# Editing a minibinder against the RimP N-terminal domain-containing protein

The target is a bacterial ribosome maturation factor RimP N-terminal domain-containing protein, or possibly one domain of it. Its site spans a helix, nearby strands and an acidic loop.

Target sequence: MRINFKQKELIDELINTLIKKFPEVEFIDITESPEDSESLWINVTAPNDEDKEIELRAFASDKTTDILTDYGYHILVMPTRMRIPNCLLFGE

Starting minibinder, 87 residues: NNGKKSAEELSVAEISLLILFAKALARNLREGEIDQKVLDDFAEFAGNLDVGYSEKDIREAFKSPKKGKKVLKDYNRFSNTAGQARD

Structure prediction before any mutation:
């Protein structure tokens, strides 16, 4: 996975802003989309409160849309509830 | 009568196609020019999702930067919800 300096700057700023607005959220990692190596998924823990998770998704979408339109970097914030690994995640 | 697909109904493949749609619309907003066949396919796909936009609205989003950015934001929000609705 290659992340240029501008992408890293934008991602770091996004994560920092996200955690400031939602202090209970923790950064997990950054992964590539299986279908497009240029698309990045920012994996974070999801808020327990459903209303907060909805706010998180709306806030993240606004920020990632601006990054996509202004710079062409496709980034998606992926909140994950407390996952219990039962099996491999999926493929289909 | 069948409505449009909700975020919870998308398969993994459809979520991936939604990402491609978002990238295509965003690239069009910056650079213009989209293949008409690609636009037709995206308009049919995106217009069948429960976001609030018709196929005609999607085509207009590719022609108007202001409308295009609004549409893109709504579809990115939908995409985030769909990624969470694995079940």
């Amino acid at each position: 996975m290659r992340i240029n300096f501008k992408q890293k700057e934008l991602i770091d700023e996004l994560i920092n802003t996200l955690i400031k607005k939602f202090p209970e959220v923790e950064f997990i990692d950054i992964t590539e989309s299986p279908e497009d190596s240029e698309s990045l998924w920012i994996n974070v823990t999801a808020p327990n409160d459903e209303d907060k998770e909805i706010e998180l998704r709306a806030f993240a979408s606004d920020k990632t849309t601006d990054i996509l339109t202004d710079y062409g970097y496709h980034i998606l914030v992926m909140p994950t509830r407390m996952r219990i690994p039962n099996c491999l995640l999926f493929g289909e | 009568n069948n409505g449009k697909k909700s975020a919870e109904e998308l398969s993994v493949a459809e979520i991936s196609l939604l990402i491609l749609f978002a990238k295509a619309l965003a690239r069009n907003l910056r650079e213009g020019e989209i293949d008409q066949k690609v636009l037709d396919d995206f308009a049919e796909f995106a217009g069948n999702l429960d976001v609030g936009y018709s196929e005609k609205d999607i085509r207009e989003a590719f022609k108007s930067p202001k409308k295009g950015k609004k549409v893109l934001k709504d579809y990115n929000r939908f995409s985030n919800t769909a990624g969470q609705a694995r079940d």

All structures and binding outcomes here are computed predictions, and none is measured in an experiment.

At the start, binder helix 1 faces the target's acidic loop (E35, D36) along with L68, T69 and H74. Binder helix 4 follows the target helix from A58 to L68 and reaches the target strand at V77 and P79. Each design is made from the best one so far, the current lead, and compared with it.

## K23R

Problem: Does the K23R design gain or lose predicted affinity for the target?

Solution: It loses predicted affinity, so the start remains the current lead. Binder K23, on helix 1, forms a salt bridge with target D36 and rests against H74. Arginine keeps the charge but has no reliable modelled placement, which suggests that charge alone is not enough.

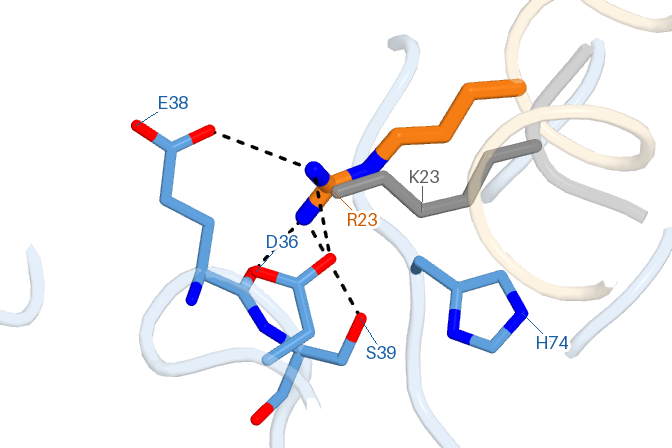
K23R near target D36, E38 and H74, with the old side chain gray, the new one orange and target residues blue. These views use one predicted model apiece and draw its polar contacts as dashes; the discussion ignores those that don't recur across predictions.

## N76W

Problem: For predicted binding, is N76W an upgrade or a downgrade?

Solution: A downgrade, and it is left behind. Binder N76, on helix 4, hydrogen-bonds to target T65. Tryptophan's position is uncertain, but its large ring may not fit where a small amide does.

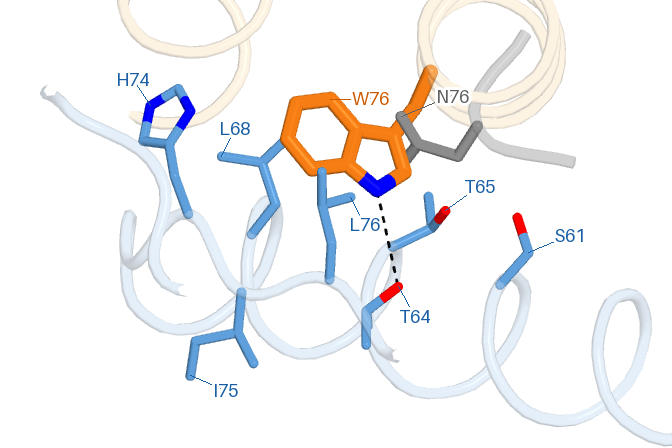
N76W near target S61, T65 and L76.

## A26I

Problem: Sort A26I into one of three predicted bins: stronger binder, weaker binder or no change.

Solution: Weaker binder, so alanine stays. Binder A26, on helix 1, lies against target L68. No dependable pose emerges with isoleucine, whose branched side chain may crowd this close approach.

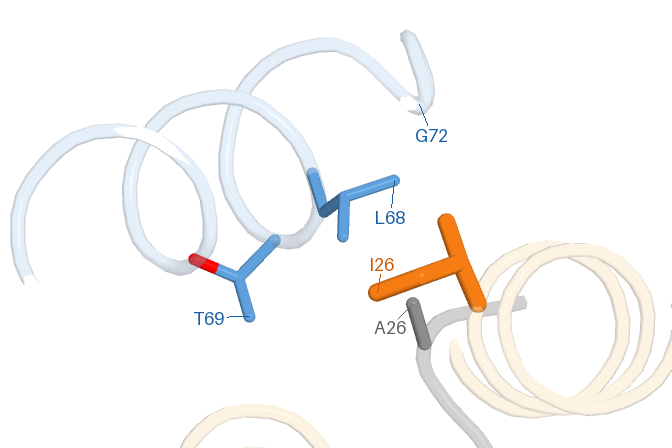
A26I beside target L68, T69 and G72.

## T81L+D87Q

Problem: Is the binder with T81L+D87Q predicted to be weaker or stronger?

Solution: Stronger, and both edits enter the current lead. On binder helix 4, T81 only grazes target R57, whereas leucine packs against it. At the binder's tail, D87 has no lasting contact, whereas glutamine lies against target W41. Either new contact could help, and since the edits arrive together, neither can take the credit.

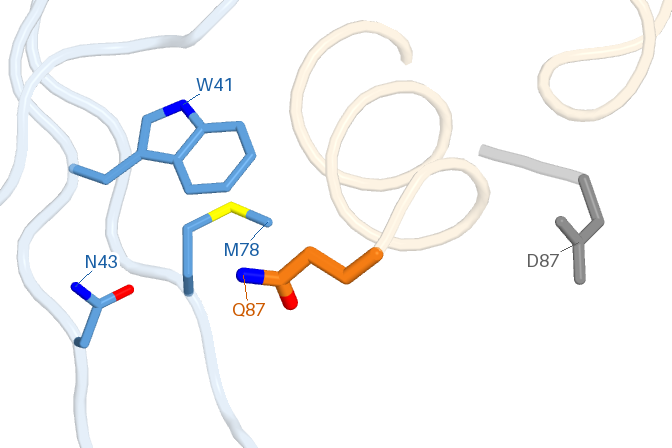
D87Q near target W41, N43 and M78, with the old binder laid onto the new pose.

## I19W+K73Y

Problem: Would you keep the I19W+K73Y design or drop it?

Solution: Drop it; predicted binding suffers greatly. Binder I19, on helix 1, nestles against target E35, D36 and H74. Binder K73, on helix 4, forms a salt bridge with target D62, makes a backbone hydrogen bond with S61 and touches T65. Neither aromatic replacement is placed reliably. Added bulk or lost charge could be responsible, but the edits cannot be separated.

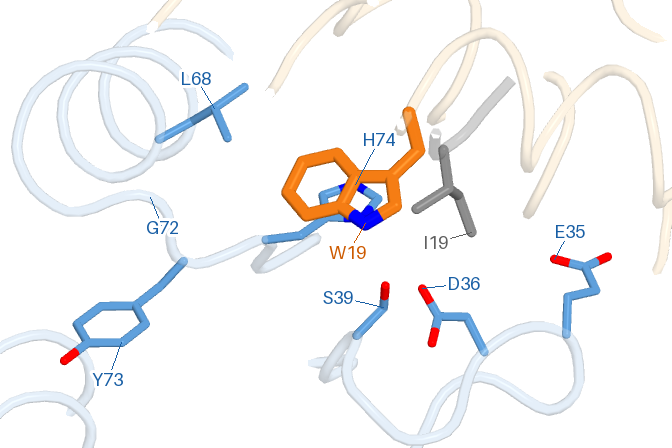
I19W near target E35, D36 and H74.

## K23E

Problem: Is the K23E design predicted to bind more tightly than the current lead?

Solution: No, far less tightly, so lysine stays. In the current lead, binder K23 forms salt bridges with target D36 and E38. Glutamate yields no trustworthy pose and is probably repelled by that acidic loop. Taken with K23R, this suggests that lysine's charge and shape both matter.

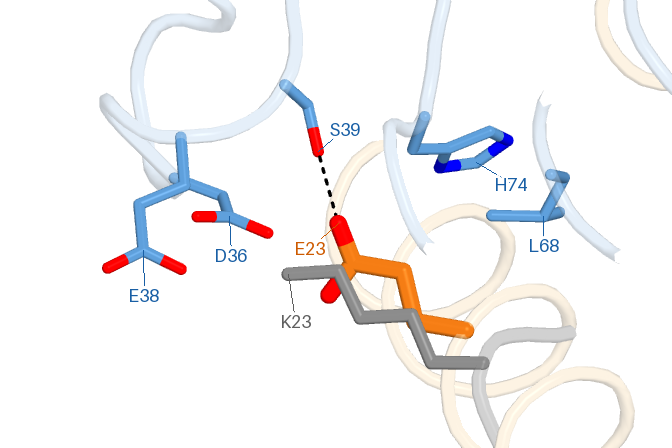
K23E near target D36, E38 and H74.

## R30Q

Problem: Tell me whether the R30Q design gains or loses computed affinity.

Solution: It loses computed affinity and is set aside. Binder R30, on helix 1, hydrogen-bonds to the backbone of target L68 and leans on T69. Glutamine bonds to the target's T69 backbone instead. Arginine's reach and positive charge may better suit the carbonyls at the end of this helix.

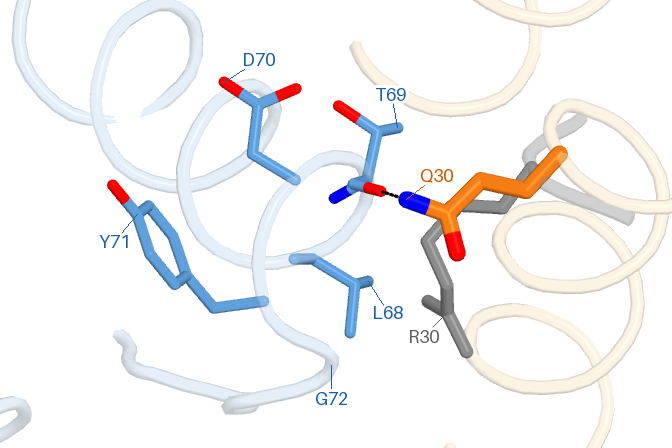
R30Q beside target L68, T69 and D70.

## R77I

Problem: For modelled binding, is R77I an upgrade or a downgrade?

Solution: A large upgrade, and it joins the current lead. Binder R77, on helix 4, touches target A58, while isoleucine covers both A58 and S61. Elsewhere, binder R30 gains a hydrogen bond to the target's T69 backbone, and binder N80 settles against target R57. A compact hydrophobic side chain probably suits these small residues, and removing a positive charge near target R57 may also help.

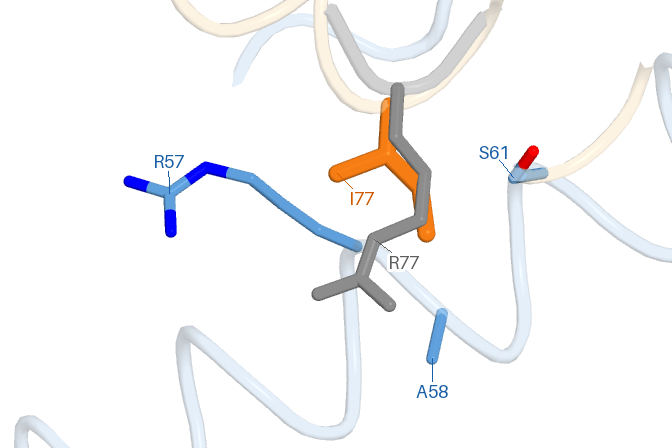
R77I beside target R57, A58 and S61.

## L72K

Problem: Which predicted bin takes L72K: stronger binder, weaker binder or no change?

Solution: Weaker binder, by a wide margin, so leucine stays. Binder L72, on helix 4, sits against target T65 and L68. Lysine cannot be placed with confidence, and burying its charge on this largely nonpolar patch is likely costly.

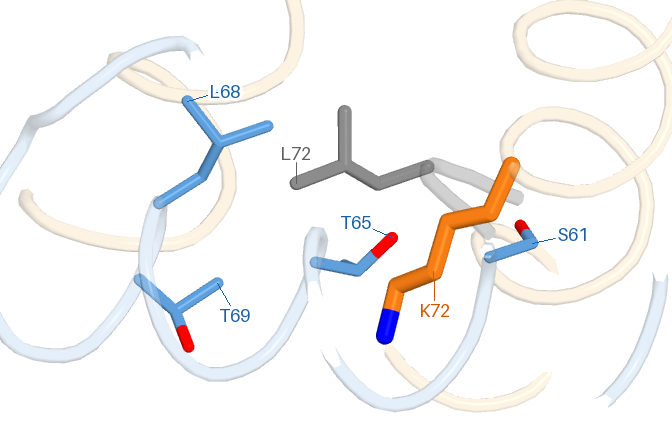
L72K near target T65, L68 and T69.

## I77S

Problem: Weaker or stronger in prediction: the binder with I77S?

Solution: Much weaker, so isoleucine stays. Serine trades binder I77's packing against target A58 and S61 for a hydrogen bond to S61. The binder's R30 and N80 contacts that came with isoleucine vanish, although binder Q87 gains a hydrogen bond to target T80. The new bonds apparently cannot replace the packing.

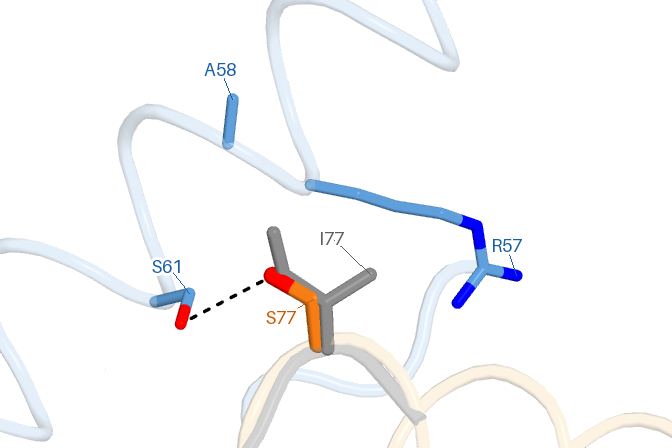
I77S beside target R57, A58 and S61.

## L29N

Problem: Would you keep the L29N design or drop it?

Solution: Either way; predicted binding is about the same, and the current lead retains leucine. At this position on binder helix 1, both side chains merely brush target T69, which probably explains the tolerance.

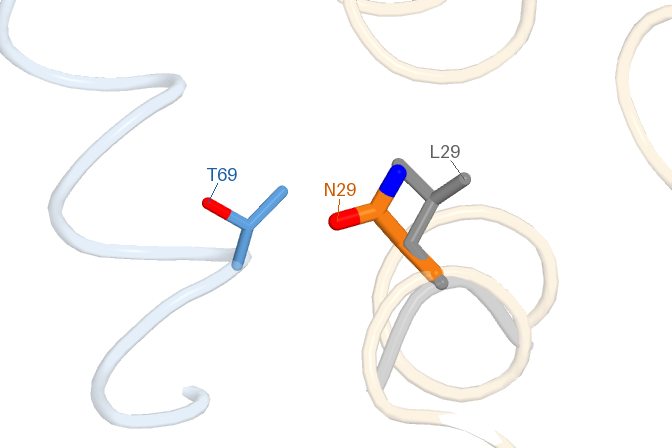
L29N near target T69.

## K69N+K73L

Problem: Is the K69N+K73L design expected to bind more tightly than the current lead?

Solution: No, far less tightly, and both lysines stay. On binder helix 4, K69 forms a salt bridge with target D66, and K73 forms one with target D62. The replacements have no clear modelled position, and being neutral, neither can pair with a charge in that way. Lost attraction is a likely cause, though each edit's share is unknown.

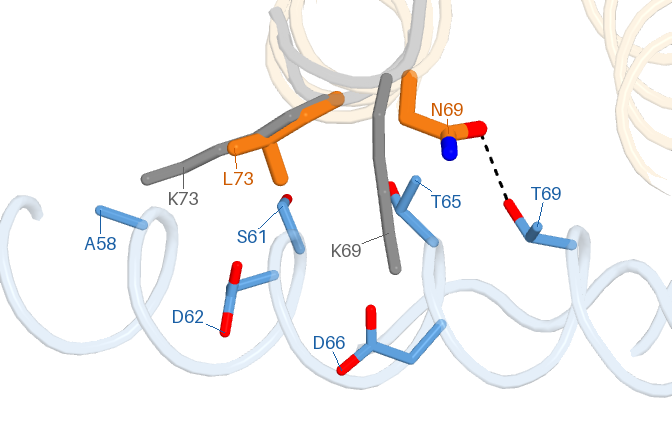
K69N+K73L near target S61, D62, T65 and D66.

## I77M

Problem: Does the I77M design gain or lose predicted affinity?

Solution: It loses predicted affinity, and isoleucine remains. Methionine still contacts target A58 and S61, but binder N80 no longer rests on target R57. The loss is smaller than with serine, suggesting that hydrophobicity helps here and that isoleucine's compact, branched shape adds something further.

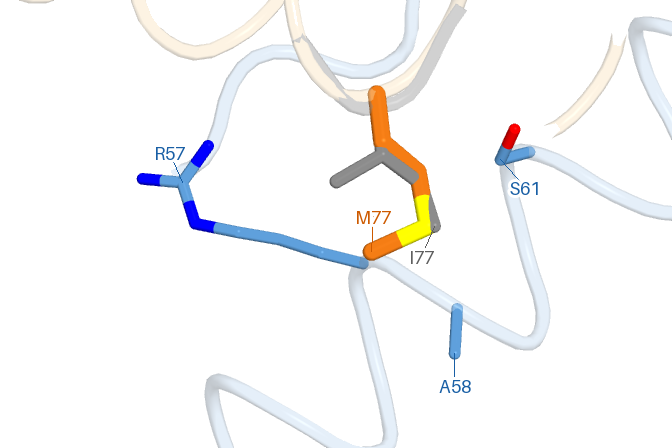
I77M beside target R57, A58 and S61.

## V12S

Problem: For computed binding, is V12S an upgrade or a downgrade?

Solution: An upgrade, carried into the current lead. Binder V12, on helix 1, hardly reaches target E35, whereas serine hydrogen-bonds to it. A hydroxyl is plausibly a better partner for that carboxylate than valine's methyl groups are.

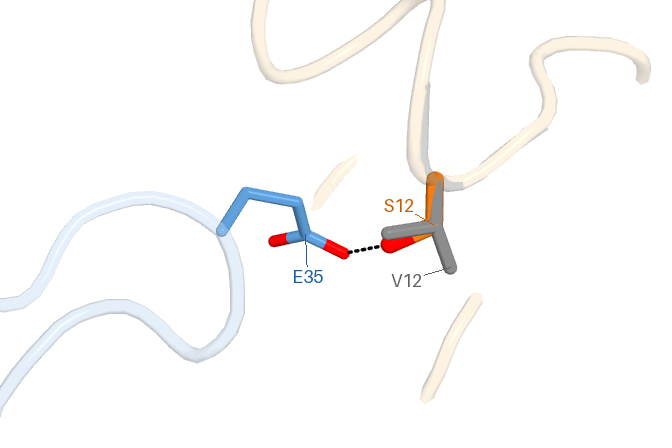
V12S beside target E35.

## L72H

Problem: Sort L72H by prediction: stronger binder, weaker binder or no change.

Solution: A much weaker binder, so leucine stays. Histidine keeps binder L72's contacts with target T65 and L68, so the local contacts do not explain the result. Elsewhere, binder S16 loses a hydrogen bond to the target's E35 backbone, and binder K23 and A26 lose their packing against target H74 and T69, respectively. The polar ring may shift how the binder sits, and like L72K, it points to a preference for a nonpolar side chain.

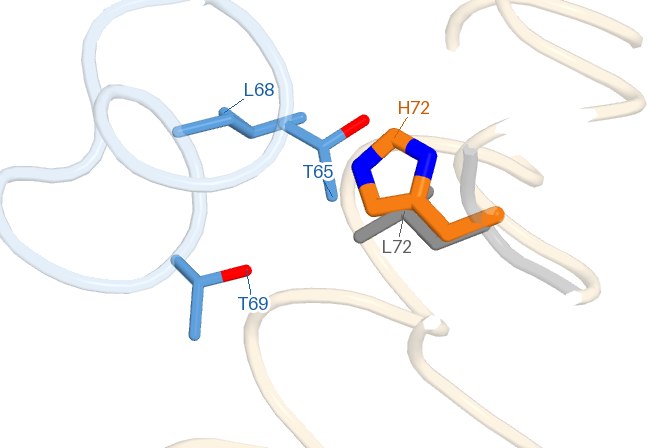
L72H beside target T65, L68 and T69.

## N80V

Problem: Is the binder with N80V modelled as weaker or stronger?

Solution: Stronger, and it becomes the current lead. Binder N80, on helix 4, hydrogen-bonds to target R57 and the target's V77 backbone. Valine gives up those bonds to pack against target R57, L76 and M78. Binder Q84 gains a hydrogen bond to target E53 and packing against P79, while binder Q87 exchanges its contact with target W41 for a hydrogen bond to target T80. Covering the hydrophobic strand surface seems to outweigh the lost bonds.

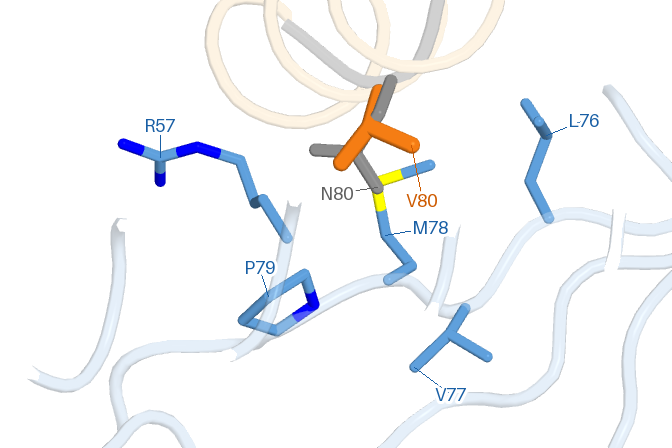
N80V beside target R57, L76, V77 and M78.

## V12S+R77I+N80V+T81L+D87Q

The best design overall carries these five edits. Its predicted binding is far better than the start's, and its interface is modelled with confidence.

Final sequence: NNGKKSAEELSSAEISLLILFAKALARNLREGEIDQKVLDDFAEFAGNLDVGYSEKDIREAFKSPKKGKKVLKDYNIFSVLAGQARQ

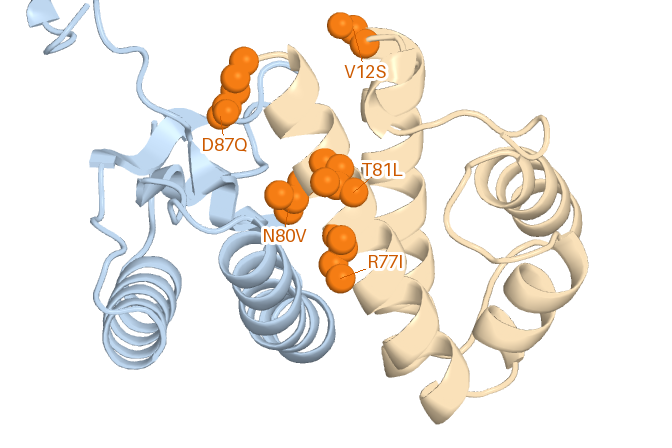
The whole final complex, with the target pale blue, the binder pale orange and side chains that differ from the start as orange spheres.

## What this target wants

The predictions favor aliphatic side chains along binder helix 4: L72 against target T65 and L68, I77 against target A58 and S61, and V80 against target R57, L76 and M78. Binder L81 and Q87 are favored as a pair, with their separate contributions unknown.

Around that core, they favor matched polar partners. Binder K23 and S12 meet the acidic loop, binder R30 reaches the end of the target helix, and binder N76 bonds to target T65. Binder K69 and K73 pair with target D66 and D62, although the evidence for them, as for binder I19, comes from combined edits.

On the binder, the predictions argue against glutamate or even arginine at 23, glutamine at 30, extra bulk at 26 or 76, and polar or charged side chains at 72 or 77. A hydrogen bond appears useful where it replaces a marginal contact, as at binder position 12, while at 77 and 80 snug hydrophobic packing is predicted to serve better.